# Side-chain replacements in an antibody Fv against mite allergen Der p 2

Target, Der p 2 of Dermatophagoides pteronyssinus: DQVDVKDCANHEIKKVLVPGCHGSEPCIIHRGKPFQLEAVFEANQNTKTAKIEIKASIDGLEVDVPGIDPNACHYMKCPLVKGQQYDIKYTWNVPKIAPKSENVVVTVKVMGDDGVLACAIATHAKIRD

Starting Fv, numbered sequentially along each chain: VH: QVQLQESGPGLVKPSETLSLTCTVSGFSLSSLFWHWVRQAPGKGLEWLGVINYTGDTEYNTPFTSRLTISVDTSKNQFSLKLSSVTAADTAVYYCARWVSTDILHWGQGTLVTVSS VL: EIVLTQSPDFQSVTPKEKVTITCRASQSVGYNLHWYQQKPDQSPKLLIKHATSLESGIPSRFSGSGSGTDFTLTINSLEAEDAATYYCQQQSMTSLTFGQGTKLEIK

This is the structural model for those sequences.
């Protein structure tokens, strides 16, 4: 279902879909389970590469997010053509011992050859069992 | 830059408990996951287990009855205890952290010999 | 538990030859398969991350390919300094698994 994210670039992201999540309601990341997402965005540049950069905060502490493949070209056809829409589907296998938290902020930035391709901030995520 | 340093006795008697500490400097233990890995002489790399900053652990199956990993956030340390050791537990022990853009940042390792 | 099986266990190779080392996972790990080089008395050194991405500072003669369950490390023109043991490693969750290793020696 479509979820609300905060844009941190120039609105290249057209929608974000997470099964079982809606709008600005809490979106549960279940420990030890796959977490699936789909994003549709419009490329703002011609680029041969696309790198996913993730920053996360749990309870106000900046943390590393393990198990993320940063090469977005594994999940969509590169090179990207400016003006074209791309649909990327990603599954993150959530660590069984991920810290539970009700205060999670995730910033996802995608970088192309000429700078930021997309940027989103998710503030409604919760890490639970 | 994050530094990981293993410390502890280099010689342990059979049937006793092997005890090691990993001291973290240059970064907080707020990274999600901290690992112990070992390598017996002439053998491959073997994952032992992992701890998160809240103290939750996951152990490699052969070690679940003998292994305890713990964390002390006030000292930026995490520790390994392996009970009932035998000669098969002789190895270089590494602590490591997982980061999103690198797989593991490794300590330099410390040799622990199990011998009478 | 995910098991990684490397092939071959050992290979004696001639400089300038192309060398291929494989890693098979017992279940899919997507692209979360990484390659390390370890020389005697040294800690493992990362070569390839996420199956295909060359780590900074690693010579371009090294490359990685594959996804899912079947992965390959290739050394396109072997150098004498490449004599080492090579490990594949996966992390699709918090548990880690290493292949048993592939030892390369120079003839």
């Amino acid at each position: 279902d479509q979820v609300d994210v905060k844009d941190c670039a120039n609105h290249e992201i057209k929608k974000v879909l997470v099964p079982g999540c809606h709008g600005s309601e809490p979106c549960i990341i279940h420990r030890g389970k796959p977490f699936q997402l789909e994003a549709v965005f419009e490329a703002n540049q011609n680029t041969k590469t696309a790198k996913i950069e993730i920053k996360a905060s749990i309870d106000g502490l900046e943390v590393d997010v393990p198990g993320i493949d940063p090469n977005a070209c594994h999940y969509m056809k590169c090179p990207l053509v400016k003006g074209q829409q791309y649909d990327i589907k990603y599954t993150w296998n959530v660590p069984k011992i991920a810290p539970k938290s009700e205060n999670v902020v995730v910033t996802v930035k995608v970088m192309g050859d000429d700078g930021v391709l997309a940027c989103a901030i998710a503030t409604h995520a919760k890490i639970r069992d | 830059q994050v530094q990981l340093q293993e410390s502890g006795p280099g010689l342990v008697k059979p049937s006793e408990t092997l005890s090691l500490t990993c001291t973290v400097s240059g970064f907080s233990l707020s990274s999600l996951f901290w690992h112990w890995v070992r390598q017996a002489p002439g053998k491959g790399l073997e994952w032992l287990g992992v701890i998160n900053y809240t103290g939750d652990t996951e152990y490699n199956t052969p070690f679940t009855s003998r292994l305890t990993i713990s964390v002390d956030t006030s000292k930026n340390q995490f520790s390994l205890k392996l009970s009932s050791v035998t000669a098969a537990d002789t190895a270089v022990y590494y602590c490591a952290r997982w980061v999103s853009t690198d797989i593991l940042h490794w300590g330099q390792g410390t040799l622990v010999t199990v011998s009478s | 538990e995910i098991v990684l099986t490397q092939s071959p266990d050992f290979q004696s190779v001639t400089p300038k030859e192309k060398v291929t080392i494989t890693c098979r996972a017992s279940q899919s790990v997507g692209y979360n398969l990484h390659w390390y080089q370890q020389k005697p008395d040294q800690s493992p050194k990362l070569l390839i991350k996420h199956a295909t991405s060359l780590e900074s500072g690693i010579p371009s003669r090294f490359s990685g390919s594959g996804s899912g369950t079947d992965f390959t490390l290739t050394i396109n023109s072997l150098e004498a300094e490449d004599a080492a043991t090579y490990y594949c490693q996966q992390q699709s969750m918090t548990s880690l698994t290493f292949g048993q290793g592939t030892k390369l020696e120079i003839k």

All structures and outcomes described here were predicted, and none was measured.

## Heavy-chain F33→Y + light-chain Y31→A

With these replacements, the complex was predicted to form less readily than with the starting design. Heavy-chain Y33 kept phenylalanine's contacts, but light-chain A31 could not reach the target's helical H74 and Y75. That lost aromatic packing may have mattered in this background.

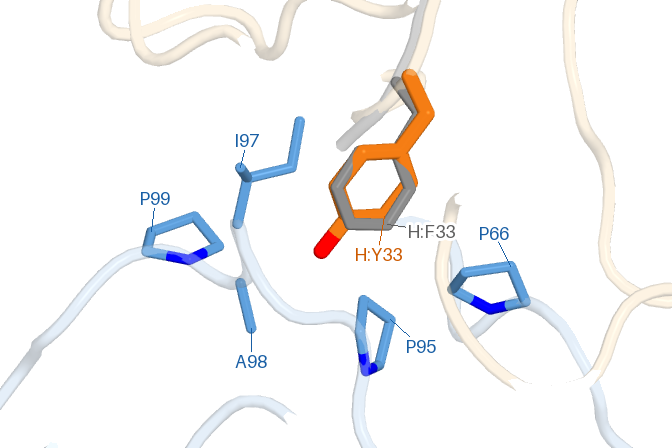
Heavy-chain F33→Y near target P66, P95 and I97, with the old side chain gray, the new orange and target residues blue. These views use one predicted model apiece and draw its polar contacts as dashes; the text counts only contacts that most of the models share.

## Heavy-chain L32→S + N52→I

This design likely ranked above the start as a binder and was carried forward. Heavy-chain S32 exchanged leucine's nonpolar packing for a hydrogen bond to target D64, while heavy-chain I52 gave up a bond to the target backbone to lie against its I97 and P99. Either match, hydroxyl to carboxylate or hydrocarbon to hydrocarbon, could explain the gain.

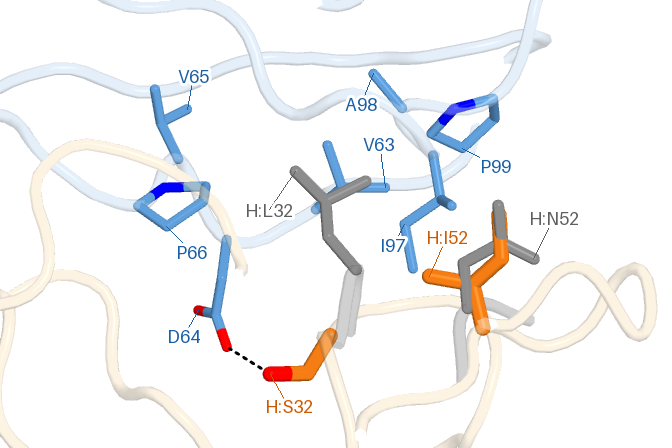
Heavy-chain L32→S + N52→I near target D64, I97 and P99.

## Heavy-chain S30→Q + light-chain S92→T

Per the model, this pair probably left recognition intact. Glutamine reached target L61, while threonine lost a backbone hydrogen bond to target N93. As with every tie, the replacements were not kept.

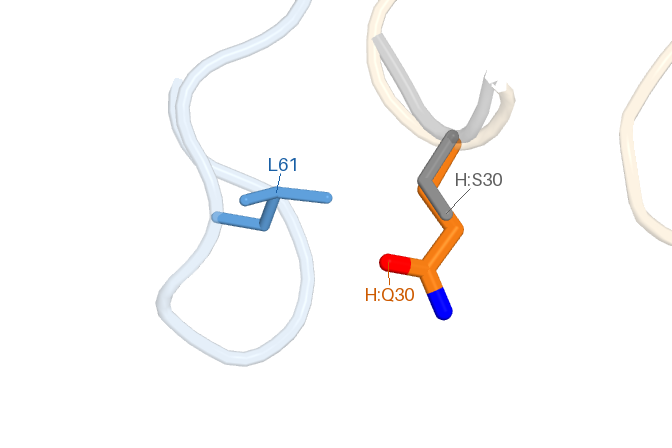
Heavy-chain S30→Q beside target L61.

## Heavy-chain W98→L + light-chain S92→Q

The complex was expected to form as readily with these replacements as with the best design so far. Leucine still covered target P66, suggesting that a smaller nonpolar group sufficed there. Glutamine only grazed target N93.

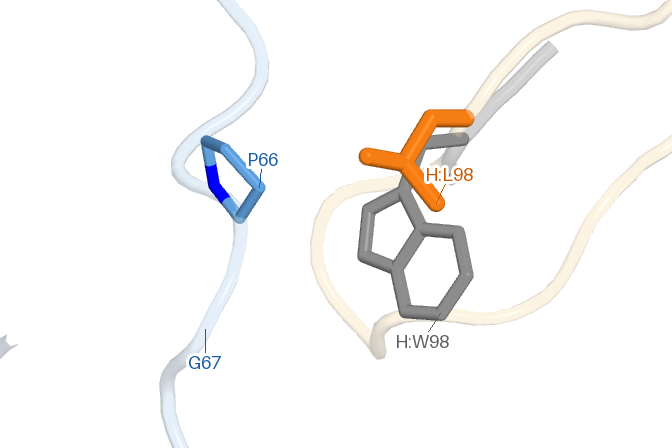
Heavy-chain W98→L beside target P66 and G67.

## Heavy-chain F27→N + light-chain N32→E

With this pair, the binder likely ranked alongside the best design so far. Heavy-chain position 27 made no lasting target contact in either form. Glutamate lost a hydrogen bond to the target's G67 backbone and brought a like charge near its D69, at no evident net cost.

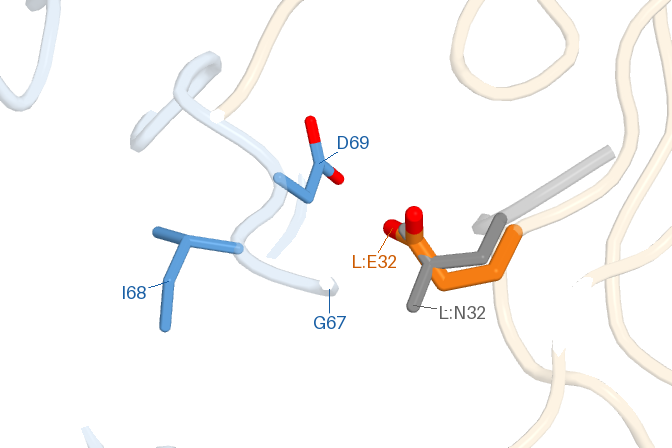
Light-chain N32→E near target G67 and D69.

## Heavy-chain S31→V + light-chain Y31→S

In the model, these replacements probably impaired recognition. Valine preserved the backbone-to-backbone hydrogen bond with target D64. Light-chain S31 hydrogen-bonded to target D69 but abandoned target H74 and Y75, a possible cost that could not be separated from valine's effect.

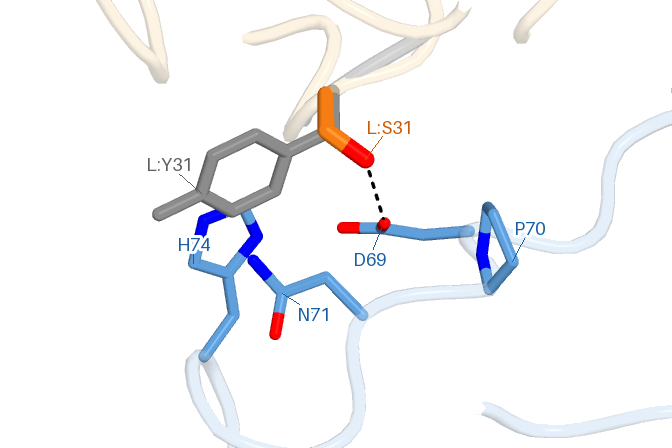
Light-chain Y31→S near target D69 and H74, with the old binder laid onto the new pose.

## Heavy-chain I52→R

With arginine here, the complex was predicted to form slightly less readily. It retained contact with target I97 and P99 and added a hydrogen bond to the former's backbone, while the salt bridge from heavy-chain D56 to target R31 disappeared. A long, charged side chain may have suited this nonpolar patch less well.

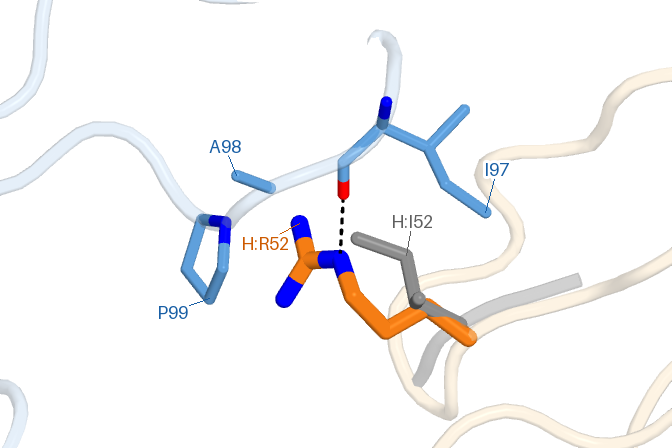
Heavy-chain I52→R beside target I97 and P99.

## Heavy-chain F33→I + V50→F

This design was predicted to rank far below the best so far. Isoleucine touched only target P66, where the ring had also spanned target P95 and I97. The enlarged heavy-chain residue 50 still met target I97 and may have crowded it. Either replacement, or both, could have been responsible.

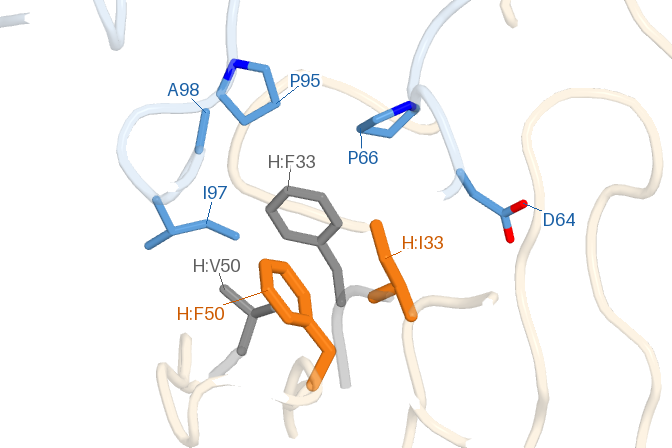
Heavy-chain F33→I + V50→F near target P66, P95 and I97.

## Light-chain S92→Q

Modelled alone, this replacement probably preserved recognition. The backbone hydrogen bond to target N93 gave way to a faint contact, suggesting that the bond was dispensable.

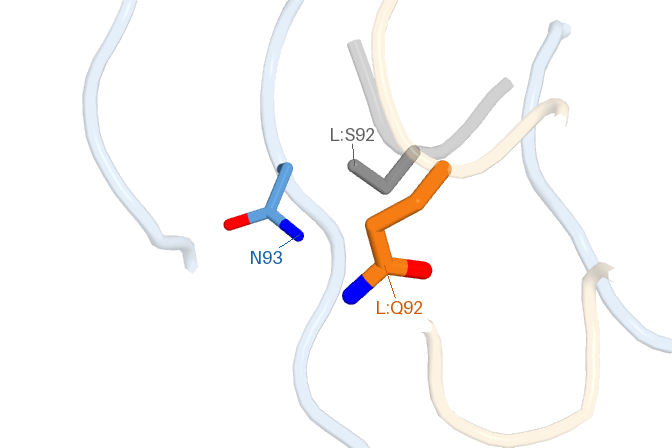
Light-chain S92→Q beside target N93.

## Heavy-chain S31→K + F33→Y

After these replacements, the complex was expected to form about as readily. Lysine kept the hydrogen bond with target D64, which involved only backbone atoms. Tyrosine covered target P66, P95 and I97 as phenylalanine had.

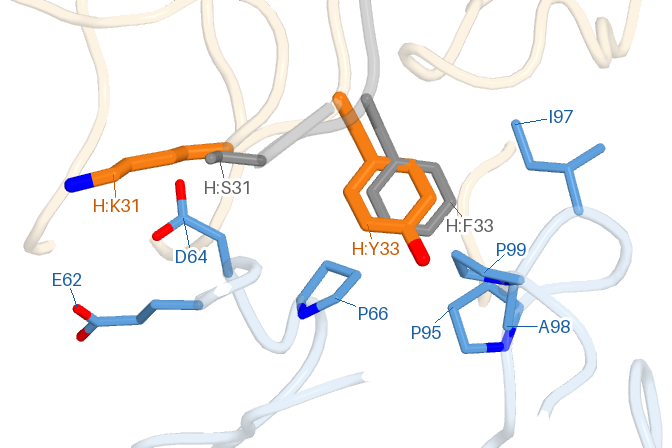
Heavy-chain S31→K + F33→Y near target D64, P66 and P95.

## Heavy-chain E58→D + R97→K

The binder carrying this pair likely stood level with the best design so far. Aspartate maintained the salt bridge to target K96, and lysine the one to target D64. With charge conserved, the exact side chain appeared to matter little.

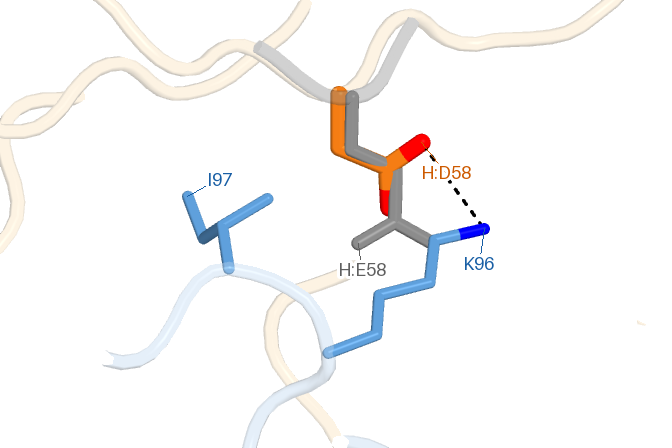
Heavy-chain E58→D near target K96 and I97.

## Heavy-chain F33→Y + light-chain Y31→A, in a different background

Applied to the best design so far, this pair probably left modelled recognition intact. Heavy-chain Y33 kept the ring's contacts, while alanine lost target H74 and Y75 but still rested against target D69. The contacts did not clearly explain why the earlier penalty vanished.

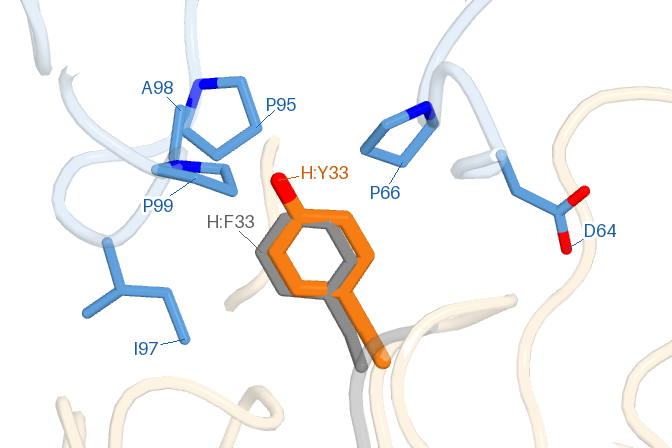
Heavy-chain F33→Y near target P66, P95 and I97.

## Heavy-chain I52→Y + light-chain T52→N

These replacements were predicted to make the complex form slightly less readily. Tyrosine still lay against target I97 and P99, and asparagine kept the hydrogen bond to target H74. Extra bulk at heavy-chain position 52 may have contributed, as with arginine, although it was not isolated here.

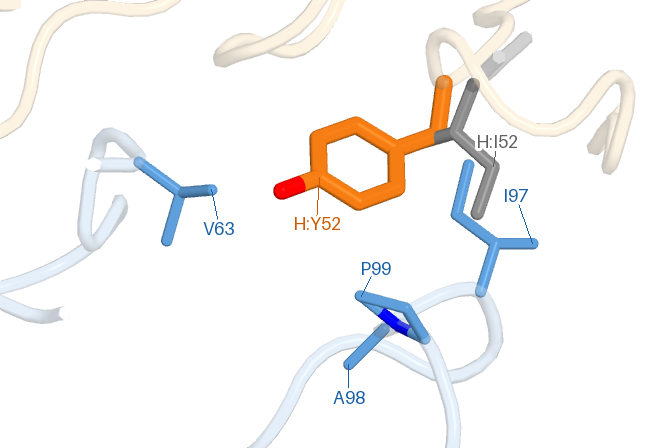
Heavy-chain I52→Y near target V63, I97 and P99.

## Light-chain T52→S + M93→Q

This design likely matched the best so far as a binder. Serine lost the hydrogen bond to target H74, and glutamine kept contact with the target's N93 but not its G32. Neither lost interaction seemed essential.

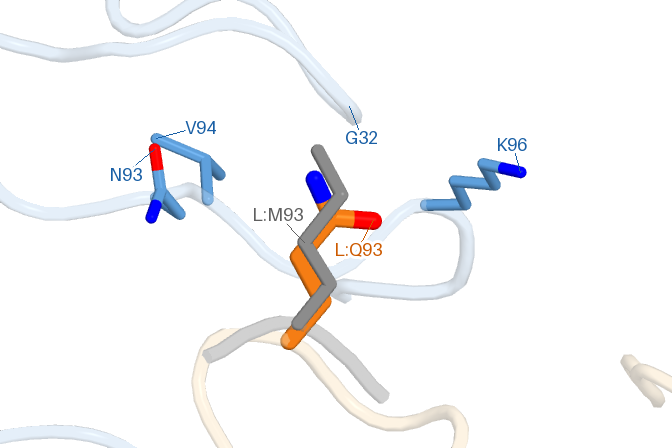
Light-chain M93→Q near target G32 and N93.

## Heavy-chain Y53→R + light-chain M93→D

Per the model, recognition was probably unchanged by this pair. Arginine lay against target L61 and P99, where tyrosine had only brushed the proline, while aspartate had no lasting target contact. A gain and a loss may have cancelled.

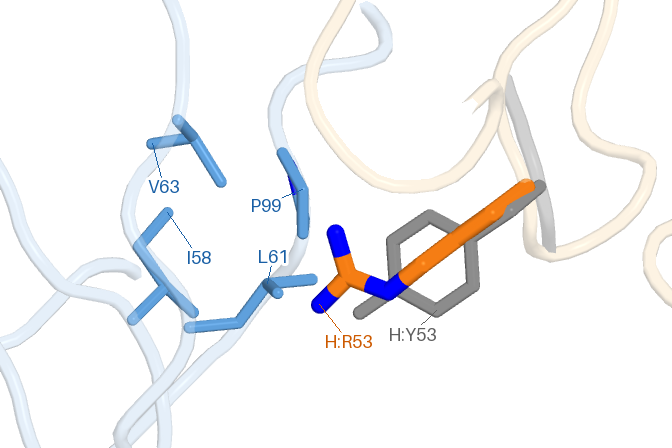
Heavy-chain Y53→R near target L61 and P99.

## Heavy-chain I52→T

With threonine here, the complex was expected to form as readily as before. Contact with target I97 survived, but that with target P99 did not. The heavy-chain D56 salt bridge also went, suggesting that its loss alone did not explain arginine's penalty. A compact, branched side chain seemed sufficient.

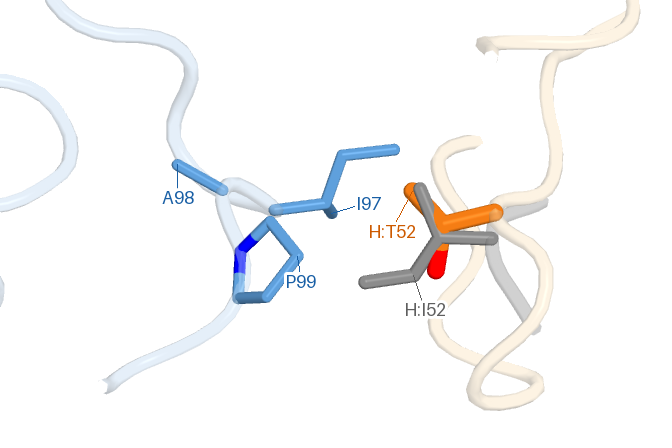
Heavy-chain I52→T beside target I97 and P99.

## Heavy-chain F33→Y + light-chain M93→F

With this pair, the binder likely ranked slightly above the best design so far, and both replacements were kept. Tyrosine preserved the ring's contacts, while light-chain F93 added target K33 to methionine's partners, target G32 and N93. The broader aromatic surface may have helped, although neither replacement was tested alone.

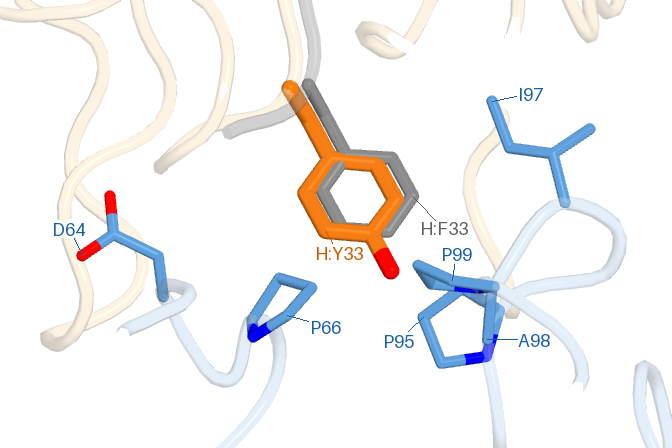
Heavy-chain F33→Y near target P66, P95 and I97.

## Light-chain Q91→S

In the model, this replacement probably enhanced recognition, and it was carried forward. Glutamine had only skimmed the target's P66 and G67, and serine merely brushed the latter. The contacts did not explain the gain, though a smaller side chain may have accommodated the target loop more easily.

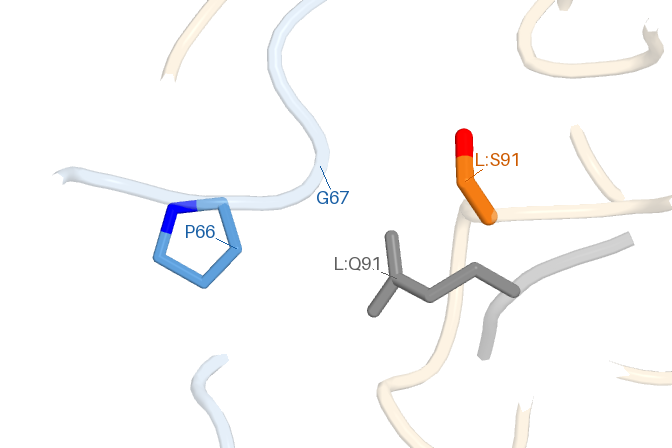
Light-chain Q91→S near target P66 and G67.

## Heavy-chain S32→P + light-chain F93→S

With these replacements, the complex was predicted to form less readily, although with some doubt. Proline, lacking a hydroxyl, lost the hydrogen bond to target D64. Light-chain S93 only grazed target N93, against which the ring had packed. Either loss could have contributed.

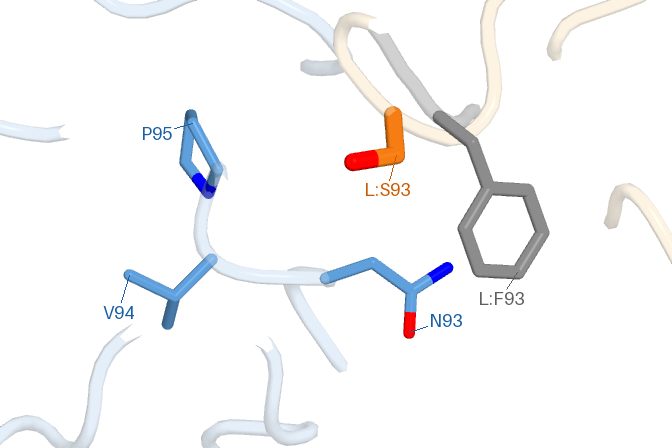
Light-chain F93→S near target N93, V94 and P95.

## The resulting design and the target's preferences

The best design overall carried heavy-chain L32→S + F33→Y + N52→I and light-chain Q91→S + M93→F. It was predicted to rank far above the start, with a confidently modelled interface.

Its sequence was: VH: QVQLQESGPGLVKPSETLSLTCTVSGFSLSSSYWHWVRQAPGKGLEWLGVIIYTGDTEYNTPFTSRLTISVDTSKNQFSLKLSSVTAADTAVYYCARWVSTDILHWGQGTLVTVSS VL: EIVLTQSPDFQSVTPKEKVTITCRASQSVGYNLHWYQQKPDQSPKLLIKHATSLESGIPSRFSGSGSGTDFTLTINSLEAEDAATYYCQQSSFTSLTFGQGTKLEIK

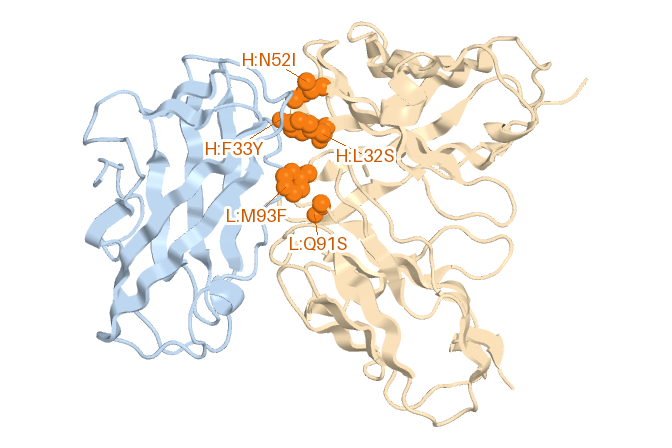
The final complex, with the target pale blue, the binder pale orange and side chains differing from the start as orange spheres.

The predictions favored nonpolar cover for the target's P66, P95, I97 and P99. On the heavy chain, this meant an aromatic ring at position 33, a compact branched residue at 52, valine at 50, and tryptophan or leucine at 98. They also favored polar partners for target D64: heavy-chain S32 and S100, the backbone of heavy-chain residue 31, and a positive charge at heavy-chain position 97.

On the light chain, they favored a small serine at 91 and, more tentatively, phenylalanine at 93 against target N93 and tyrosine at 31 against the target helix. Light-chain position 92 tolerated change. The predictions argued mildly against long or bulky residues at heavy-chain position 52, and most strongly against removing the heavy-chain ring at 33 while enlarging the residue at 50.